User: The target is a TIGR02450 family Trp-rich protein from Gammaproteobacteria.

Target sequence: MHQINPNKLLLSKWTSTSPQYKEKHFIVTKLIRDEEETVIECVLEAVINKNQHTTPWQVLKSSDNWQQGWK

Starting antibody Fv, numbered sequentially along each chain: VH: QVQLVQSGGEVKKPGASVKVSCKASGYTFTKDLISWVRQAPGQGLEWMGWIRPKNGETNYEQKFQGRVTMTTDTSTGTAYMELRSLTSDDTAVYYCARARLFNYFGQRLVVMIVWGQGTTVTVSS VL: DIQLTQSPDSLAVSLGERATINCKSSQSPEENGGKEIYIAWYQQKPGQPPKLLIYWNFIRASGVPDRFSGSGSGTDFTLTISSLQAEDVAVYYCQQLDAEVITFGGGTKVDIK

Modelled complex:
């Protein structure tokens, strides 16, 4: 799994290893924090169509599904 | 501190209705869903439905469609679940839960992140 | 509709030993319109509401001890308690996360041997 600092995820670039709907490259456009100000989720925005997906940030730790950067 | 506080236990006769309240505090009420789950004595968890306080969208489990109504009052941060035409099979503990919604590649996913204390509803003749 | 089958219905595990709880989906991702199946796990102690332990198959909820872990994909999912503690005596439920068809497993009771 990737080592990730969730507080540094904003504007980071990611590549899906199994693209759906031609959505391969993503940018983290938002961090979502809980009531204790811990990052719990992020918004991944697909570069091609600007579709947004809200996910737990820990999903990006799976190197089977995500690569850091645009590859 | 996030907290969901439910109304007190109720005893009902068959054919009556019950309306359970769930007062949410410690978070922005419109941020997440409210889901309702019940548990009959000695039994497992049974999902009843959820409501989105932001816009009033509901999704009811098919078994309860037509018998249940879920509402919210966003000015008080309170959710309500009304179950009509009660039978003895509806005797259960009813839980409300703060449910987080994820939108992931065309799939909406829901997790119950905080639960209320439960409301016991007993239906007896 | 996806049905979730938990096994075993109950187990007894000595303190400090591993407890393993399984949850199986009645449908594969292929049978689910190509959509992956995502699971959460809840702990319910006697007289208490359920508490979230794991979601998205493997993510621990805040404040959940490291001895709890989730794994699996496709149709087969596992909750593992690596070293059972006295406070872990509870019933454990899996939940399928699809917002349109939320489903719980039947529960697995864990006791100390």
């Amino acid at each position: 799994m990737h080592q990730i600092n969730p507080n540094k995820l904003l504007l980071s670039k990611w590549t899906s290893t199994s693209p759906q709907y031609k959505e391969k490259h993503f940018i983290v456009t938002k961090l979502i924090r809980d009531e204790e100000e811990t990052v719990i989720e992020c918004v991944l925005e697909a570069v091609i169509n600007k579709n947004q997906h809200t996910t737990p940030w820990q999903v990006l730790k799976s190197s089977d599904n995500w690569q850091q950067g645009w590859k | 501190q996030v907290q969901l506080v439910q109304s007190g236990g109720e005893v009902k006769k068959p054919g009556a209705s019950v309306k359970v309240s769930c007062k949410a505090s410690g978070y922005t009420f419109t941020k997440d869903l409210i889901s309702w789950v019940r548990q009959a004595p000695g039994q497992g968890l049974e999902w009843m439905g959820w409501i989105r306080p932001k816009n009033g969208e509901t999704n009811y489990e098919q078994k309860f469609q037509g018998r249940v109504t879920m509402t919210t009052d966003t000015s008080t941060g309170t959710a309500y679940m009304e179950l009509r035409s009660l039978t003895s099979d509806d005797t259960a503990v009813y839980y409300c839960a703060r449910a987080r919604l994820f939108n992931y590649f065309g799939q909406r996913l829901v997790v119950m992140i905080v639960w209320g204390q439960g409301t016991t509803v007993t239906v007896s003749s | 509709d996806i049905q979730l089958t938990q096994s075993p219905d109950s187990l007894a595990v000595s303190l400090g030993e591993r407890a393993t709880i399984n949850c199986k989906s009645s449908q594969s991702p292929e049978e689910n319109g190509g959509k992956e199946i995502y699971i959460a796990w809840y702990q319910q102690k006697p007289g208490q509401p359920p508490k979230l332990l794991i979601y998205w198959n493997f993510i621990r909820a805040s404040g959940v001890p490291d001895r709890f872990s989730g794994s699996g994909s496709g149709t087969d999912f596992t909750l593992t308690i690596s070293s059972l503690q006295a406070e872990d005596v509870a019933v454990y439920y899996c939940q399928q996360l699809d917002a349109e068809v939320i489903t719980f497993g039947g529960g697995t009771k864990v006791d100390i041997k």

Reply: The structures and binding effects here are model predictions, so experiments might show something different.

User: What does light Trp56Ile do in CDR-L2?

Reply: It is predicted to diminish binding, so the starting design remains the parent. Tryptophan lies against target Pro56 and Val59, whereas isoleucine reaches only Pro56. Farther away, heavy Arg100 loses its salt bridge to target Glu41, and heavy Lys31 its hydrogen bond to the target Arg33 backbone. The broad ring may help seat the whole antibody.

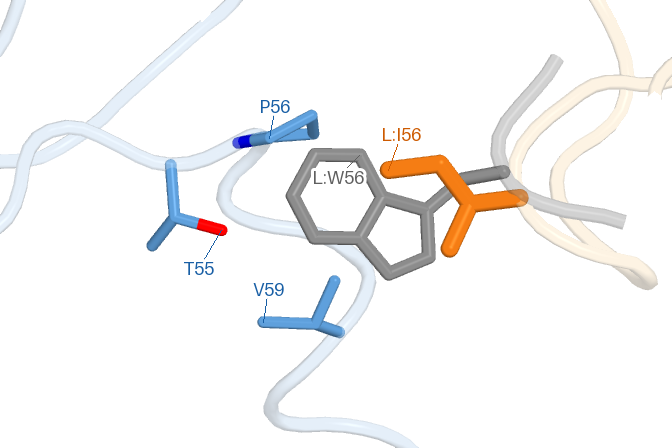
Light Trp56Ile, with the old side chain gray, the new one orange, and target Thr55, Pro56 and Val59 blue. These views use one predicted model apiece and draw its polar contacts as dashes; the text goes by what most predictions agree on, which may be fewer bonds.

User: What about heavy Asn103Lys in CDR-H3?

Reply: Predicted binding is stronger, and this variant becomes the parent. Both residues form a backbone-to-backbone hydrogen bond with Thr54 on a target strand, so the local contact does not explain the gain. Heavy Phe105 newly meets target Tyr21, which may reflect a shift in the loop.

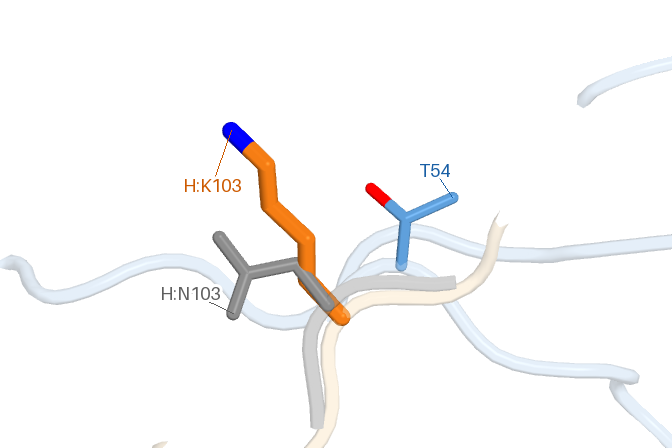
Heavy Asn103Lys beside target Thr54.

User: How does light Phe58Ile fare?

Reply: The predicted effect is neutral, and the parent keeps phenylalanine. Its CDR-L2 ring touches target Met1 and Gln58, while isoleucine finds no lasting partner. Heavy Phe102 gains contact with target Thr54, so the ring's contribution may be either small or offset.

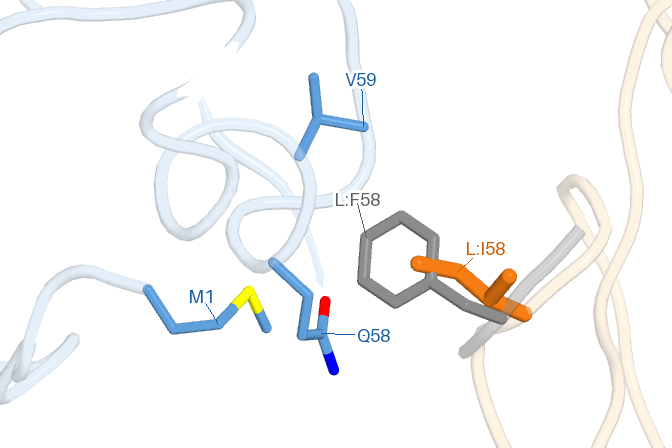
Light Phe58Ile with target Met1, Gln58 and Val59.

User: And heavy Gly106Glu in CDR-H3?

Reply: Predicted binding is about the same, so the change is not kept. Glycine has no stable contact, whereas glutamate rests against target Tyr21 and hydrogen-bonds to it. Heavy Phe105 loses its own contact with that tyrosine, suggesting that one interaction is traded for another.

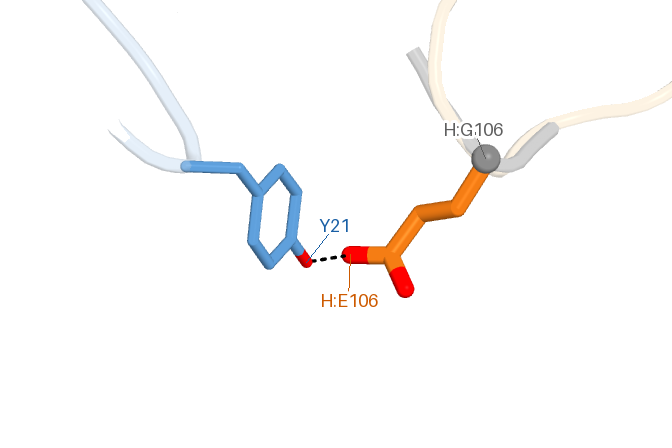
Heavy Gly106Glu next to target Tyr21.

User: What happens with light Trp56Met?

Reply: This variant is less likely to bind, by the model, and tryptophan stays. Methionine gives up target Pro56 and only grazes Val59. Light Phe58 picks up target Ser62, but heavy Arg100 loses its salt bridge and heavy Phe102 parts from target Glu41 and Thr55. As with isoleucine, hydrophobicity alone seems a poor substitute for a wide, flat ring.

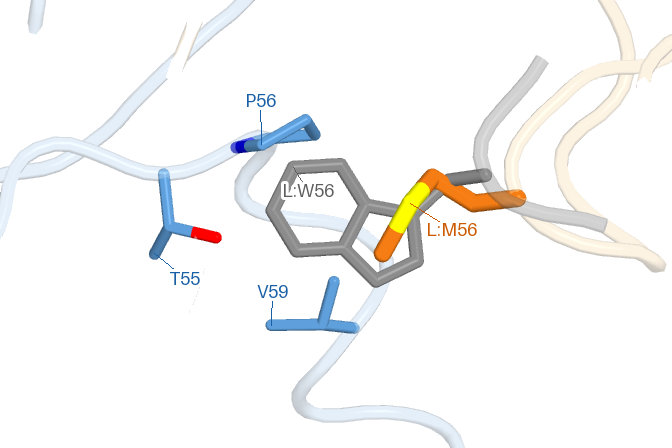
Light Trp56Met with target Thr55, Pro56 and Val59.

User: What is the effect of light Ile59Phe, also in CDR-L2?

Reply: The predicted effect is negative, so the parent stands. Phenylalanine retains isoleucine's contacts with target Pro56 and Gln58 and adds Val59, while light Trp56 reaches target Thr55. However, heavy Lys31 loses its hydrogen bond to target Arg33, and light Phe58 leaves target Met1. The extra bulk may nudge the antibody out of position.

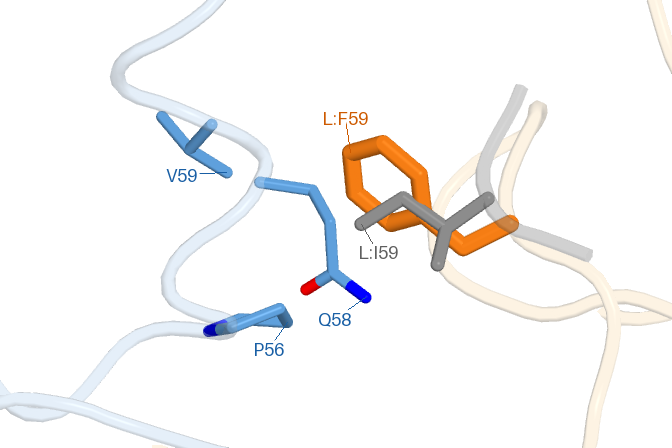
Light Ile59Phe near target Pro56, Gln58 and Val59.

User: Does heavy Gly26Leu in CDR-H1 make a difference?

Reply: It is about level with the parent by the score and is not adopted. Glycine just brushes Glu35 in a target loop, and leucine makes no lasting contact. Heavy Val2 and Tyr27 also leave that glutamate, and heavy Lys31 loses its bond to target Arg33, which suggests that this edge of the interface is forgiving.

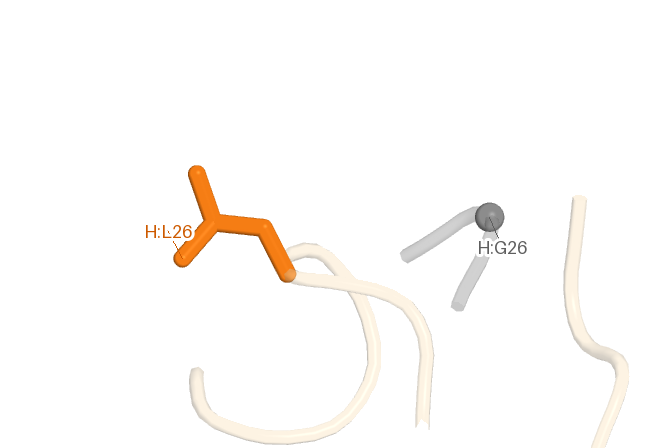
Heavy Gly26Leu, with the old binder overlaid on the new pose and no target residue near enough to draw.

User: How about light Ile59Gln?

Reply: Predicted binding is weaker, so isoleucine stays. Glutamine keeps target Gln58 but loses Pro56, whose nonpolar ring probably prefers a hydrocarbon neighbor. Heavy Phe102 gains target Thr54 and light Trp56 gains target Thr55, while heavy Lys31 and light Phe58 lose the same contacts as in the light Ile59Phe variant.

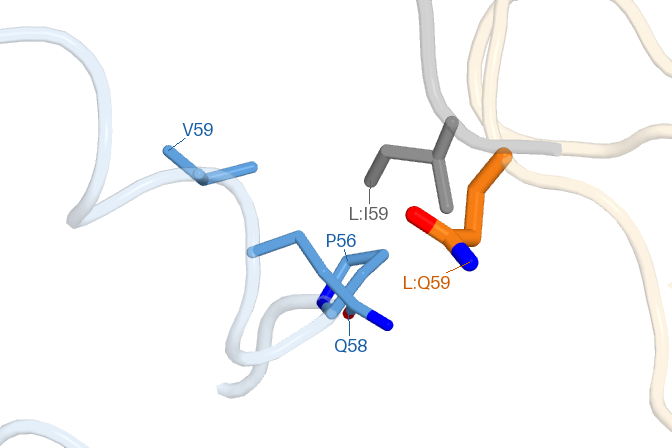
Light Ile59Gln with target Pro56, Gln58 and Val59.

User: What does heavy Gly106Ile do?

Reply: It is predicted to leave binding about unchanged, and the parent keeps glycine. Isoleucine leans on target Tyr21, which glycine does not engage, and heavy Phe105 adds target Glu23. Simply covering more of this target loop is apparently not enough.

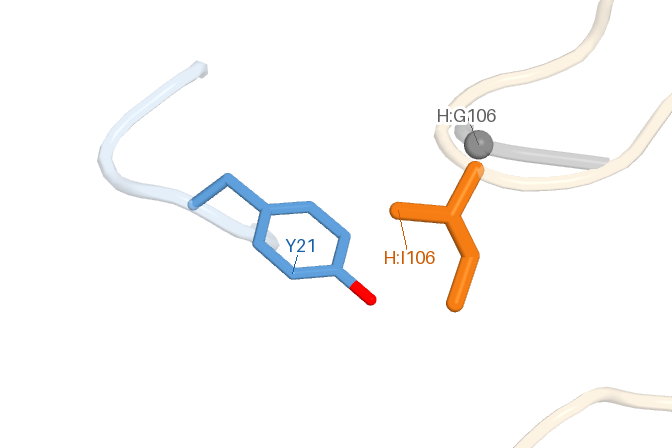
Heavy Gly106Ile beside target Tyr21.

User: And heavy Gly106Arg?

Reply: This change is predicted to boost binding and joins heavy Lys103 in the parent. Unlike glycine, arginine lies against target Tyr21. Glutamate and isoleucine reach that residue too, so the gain probably depends on arginine's own chemistry. Its flat, positively charged tip may suit the aromatic ring or the acidic target Glu23 in the same loop, though no salt bridge appears.

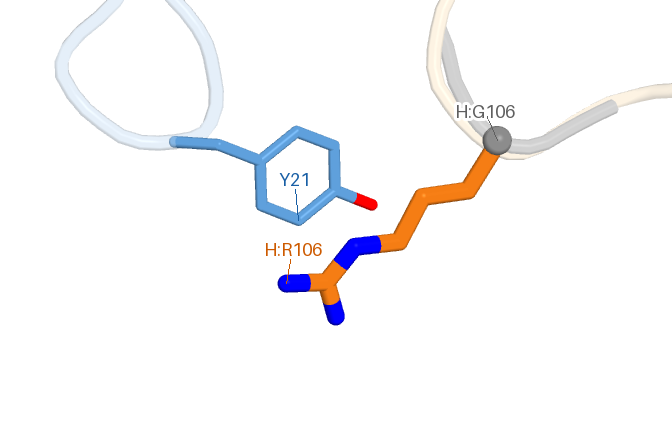
Heavy Gly106Arg beside target Tyr21.

User: How does heavy Tyr27His in CDR-H1 compare?

Reply: The variant is about as likely to bind as the parent, by the model, so tyrosine is retained. Tyrosine sits against target Glu35, which histidine only skims. Heavy Val2 loses its contact with that glutamate and heavy Arg98 its salt bridge to it. A new salt bridge between heavy Lys31 and target Glu41 may compensate.

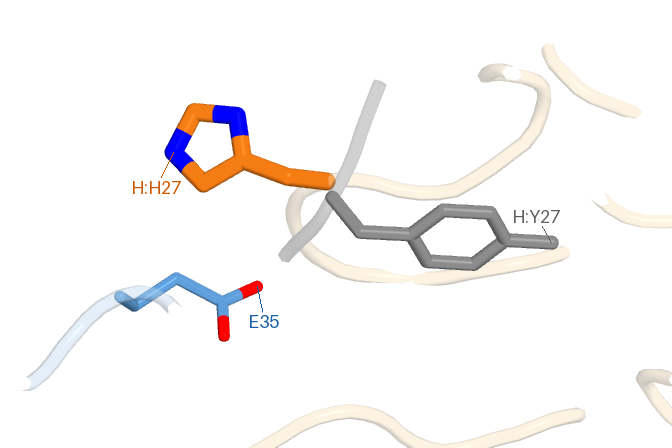
Heavy Tyr27His near target Glu35.

User: What comes of heavy Lys103Gly?

Reply: Predicted binding hardly moves, and lysine stays. Glycine preserves the backbone hydrogen bond to target Thr54 and adds one from its backbone to Thr55. Light Trp56 also meets target Thr55, while heavy Tyr104 leaves target Val59. Since glycine does about as well, lysine's advantage over asparagine is hard to credit to its charge or length.

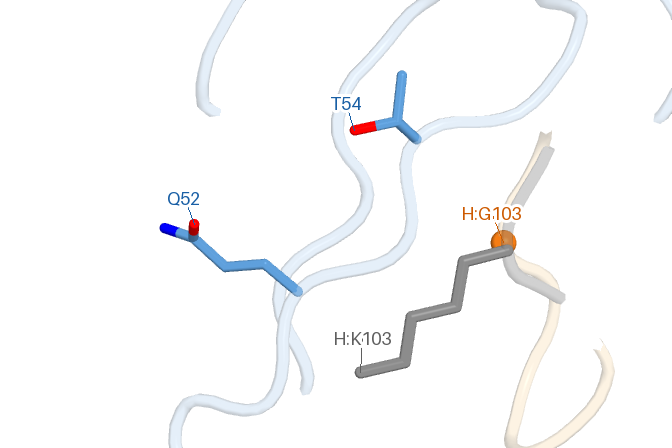
Heavy Lys103Gly with target Gln52 and Thr54.

User: What about light Ile59Val?

Reply: It is superior by the score and becomes the parent. Valine touches target Pro56 and Gln58 as isoleucine does, with one carbon fewer. Light Trp56 gains target Thr55, and light Phe58 gains target Val59. Heavy Tyr104 moves onto target His53, leaving Val59 and Trp66 and giving up its hydrogen bond to the latter. Given the results for phenylalanine and glutamine, a compact nonpolar side chain may let the neighbors settle best.

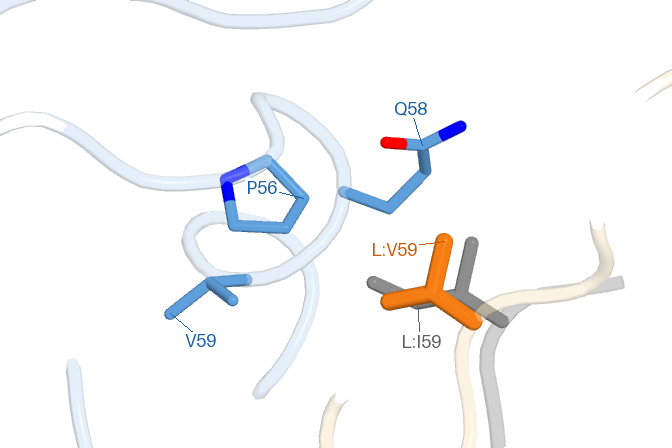
Light Ile59Val near target Pro56, Gln58 and Val59.

User: What does heavy Arg100Lys do in CDR-H3?

Reply: The predicted effect is neutral, so arginine remains. Lysine preserves both the close contact and the salt bridge with Glu41 on a target strand, and also touches target Ile40. Either long, positive side chain seems to serve.

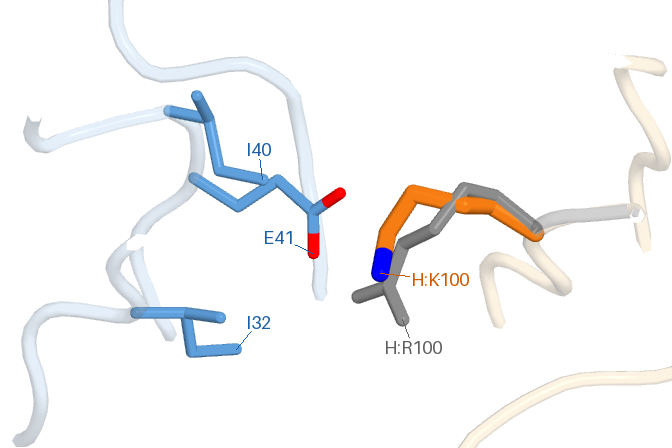
Heavy Arg100Lys with target Ile32, Ile40 and Glu41.

User: And heavy Arg100Gln?

Reply: That variant is inferior by the score and is set aside. Glutamine hydrogen-bonds to target Glu41 but lacks arginine's packing and salt bridge. With lysine tolerated, the missing positive charge is the likely cause.

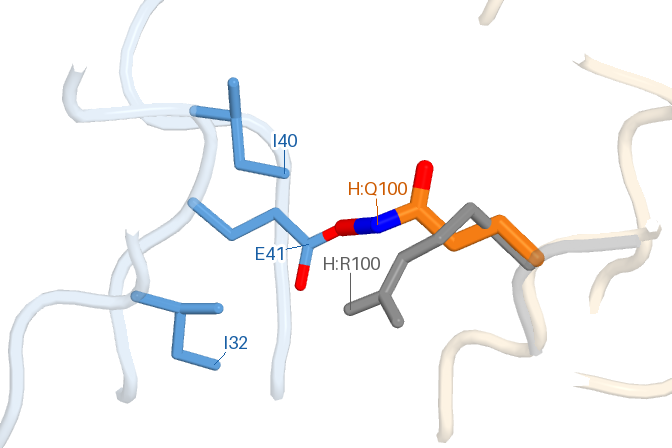
Heavy Arg100Gln with target Ile32, Ile40 and Glu41.

User: How does heavy Phe102Val fare in the same loop?

Reply: Predicted binding is much the same, and the parent keeps phenylalanine. The ring spans target Glu41, Thr54, Thr55 and Pro56, while valine reaches only Thr54. The contacts do not explain why this loss costs so little.

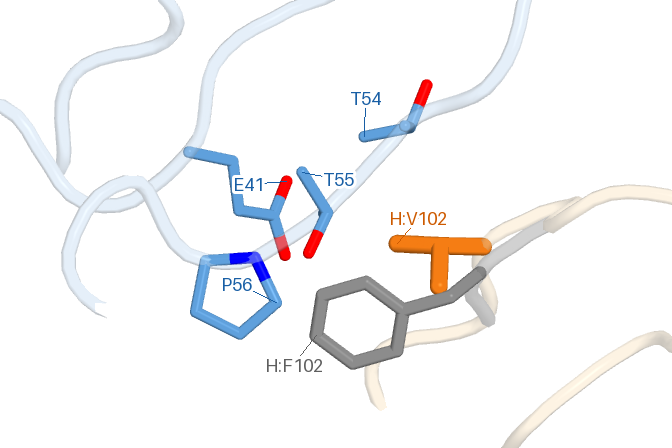
Heavy Phe102Val among target Glu41, Thr54, Thr55 and Pro56.

User: Which design is best overall?

Reply: It is the one carrying heavy Asn103Lys, heavy Gly106Arg and light Ile59Val. Its predicted binding is far stronger than the starting design's, and its interface is modelled with confidence.

Final sequence: VH: QVQLVQSGGEVKKPGASVKVSCKASGYTFTKDLISWVRQAPGQGLEWMGWIRPKNGETNYEQKFQGRVTMTTDTSTGTAYMELRSLTSDDTAVYYCARARLFKYFRQRLVVMIVWGQGTTVTVSS VL: DIQLTQSPDSLAVSLGERATINCKSSQSPEENGGKEIYIAWYQQKPGQPPKLLIYWNFVRASGVPDRFSGSGSGTDFTLTISSLQAEDVAVYYCQQLDAEVITFGGGTKVDIK

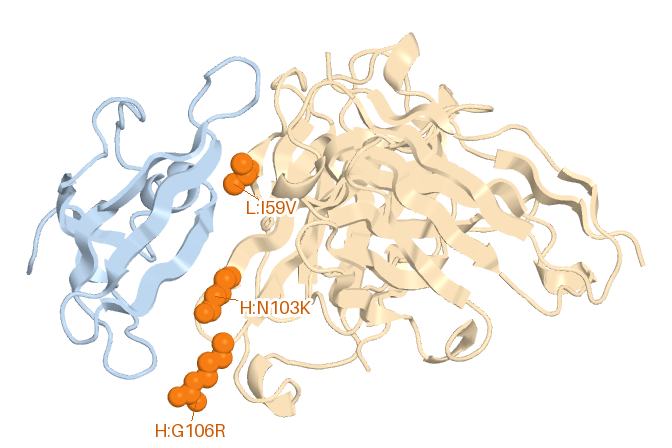
The whole final complex, with the target pale blue, the binder pale orange, and side chains that differ from the start as orange spheres.

User: What does this target want from a binder?

Reply: The predictions favor an interface carried by CDR-H3 and CDR-L2. In the heavy chain, they favor a positive side chain at 100, arginine or lysine, facing target Glu41, and arginine at 106 against target Tyr21. Heavy 103 bonds to target Thr54 through its backbone, with lysine or glycine serving about equally. Heavy Tyr104 and Phe105 lie around target His53, though no variant tests them.

In the light chain, the predictions favor covering the patch around target Pro56 with a broad tryptophan at 56 and a small, nonpolar valine at 59. They disfavor isoleucine or methionine at light 56, a bulky or polar residue at light 59, and losing the charge at heavy 100. The changes tried at heavy 26, 27 and 102 and light 58 matter little. Added contacts alone do not reliably improve predicted binding, which appears to depend more on matching size and charge at each site.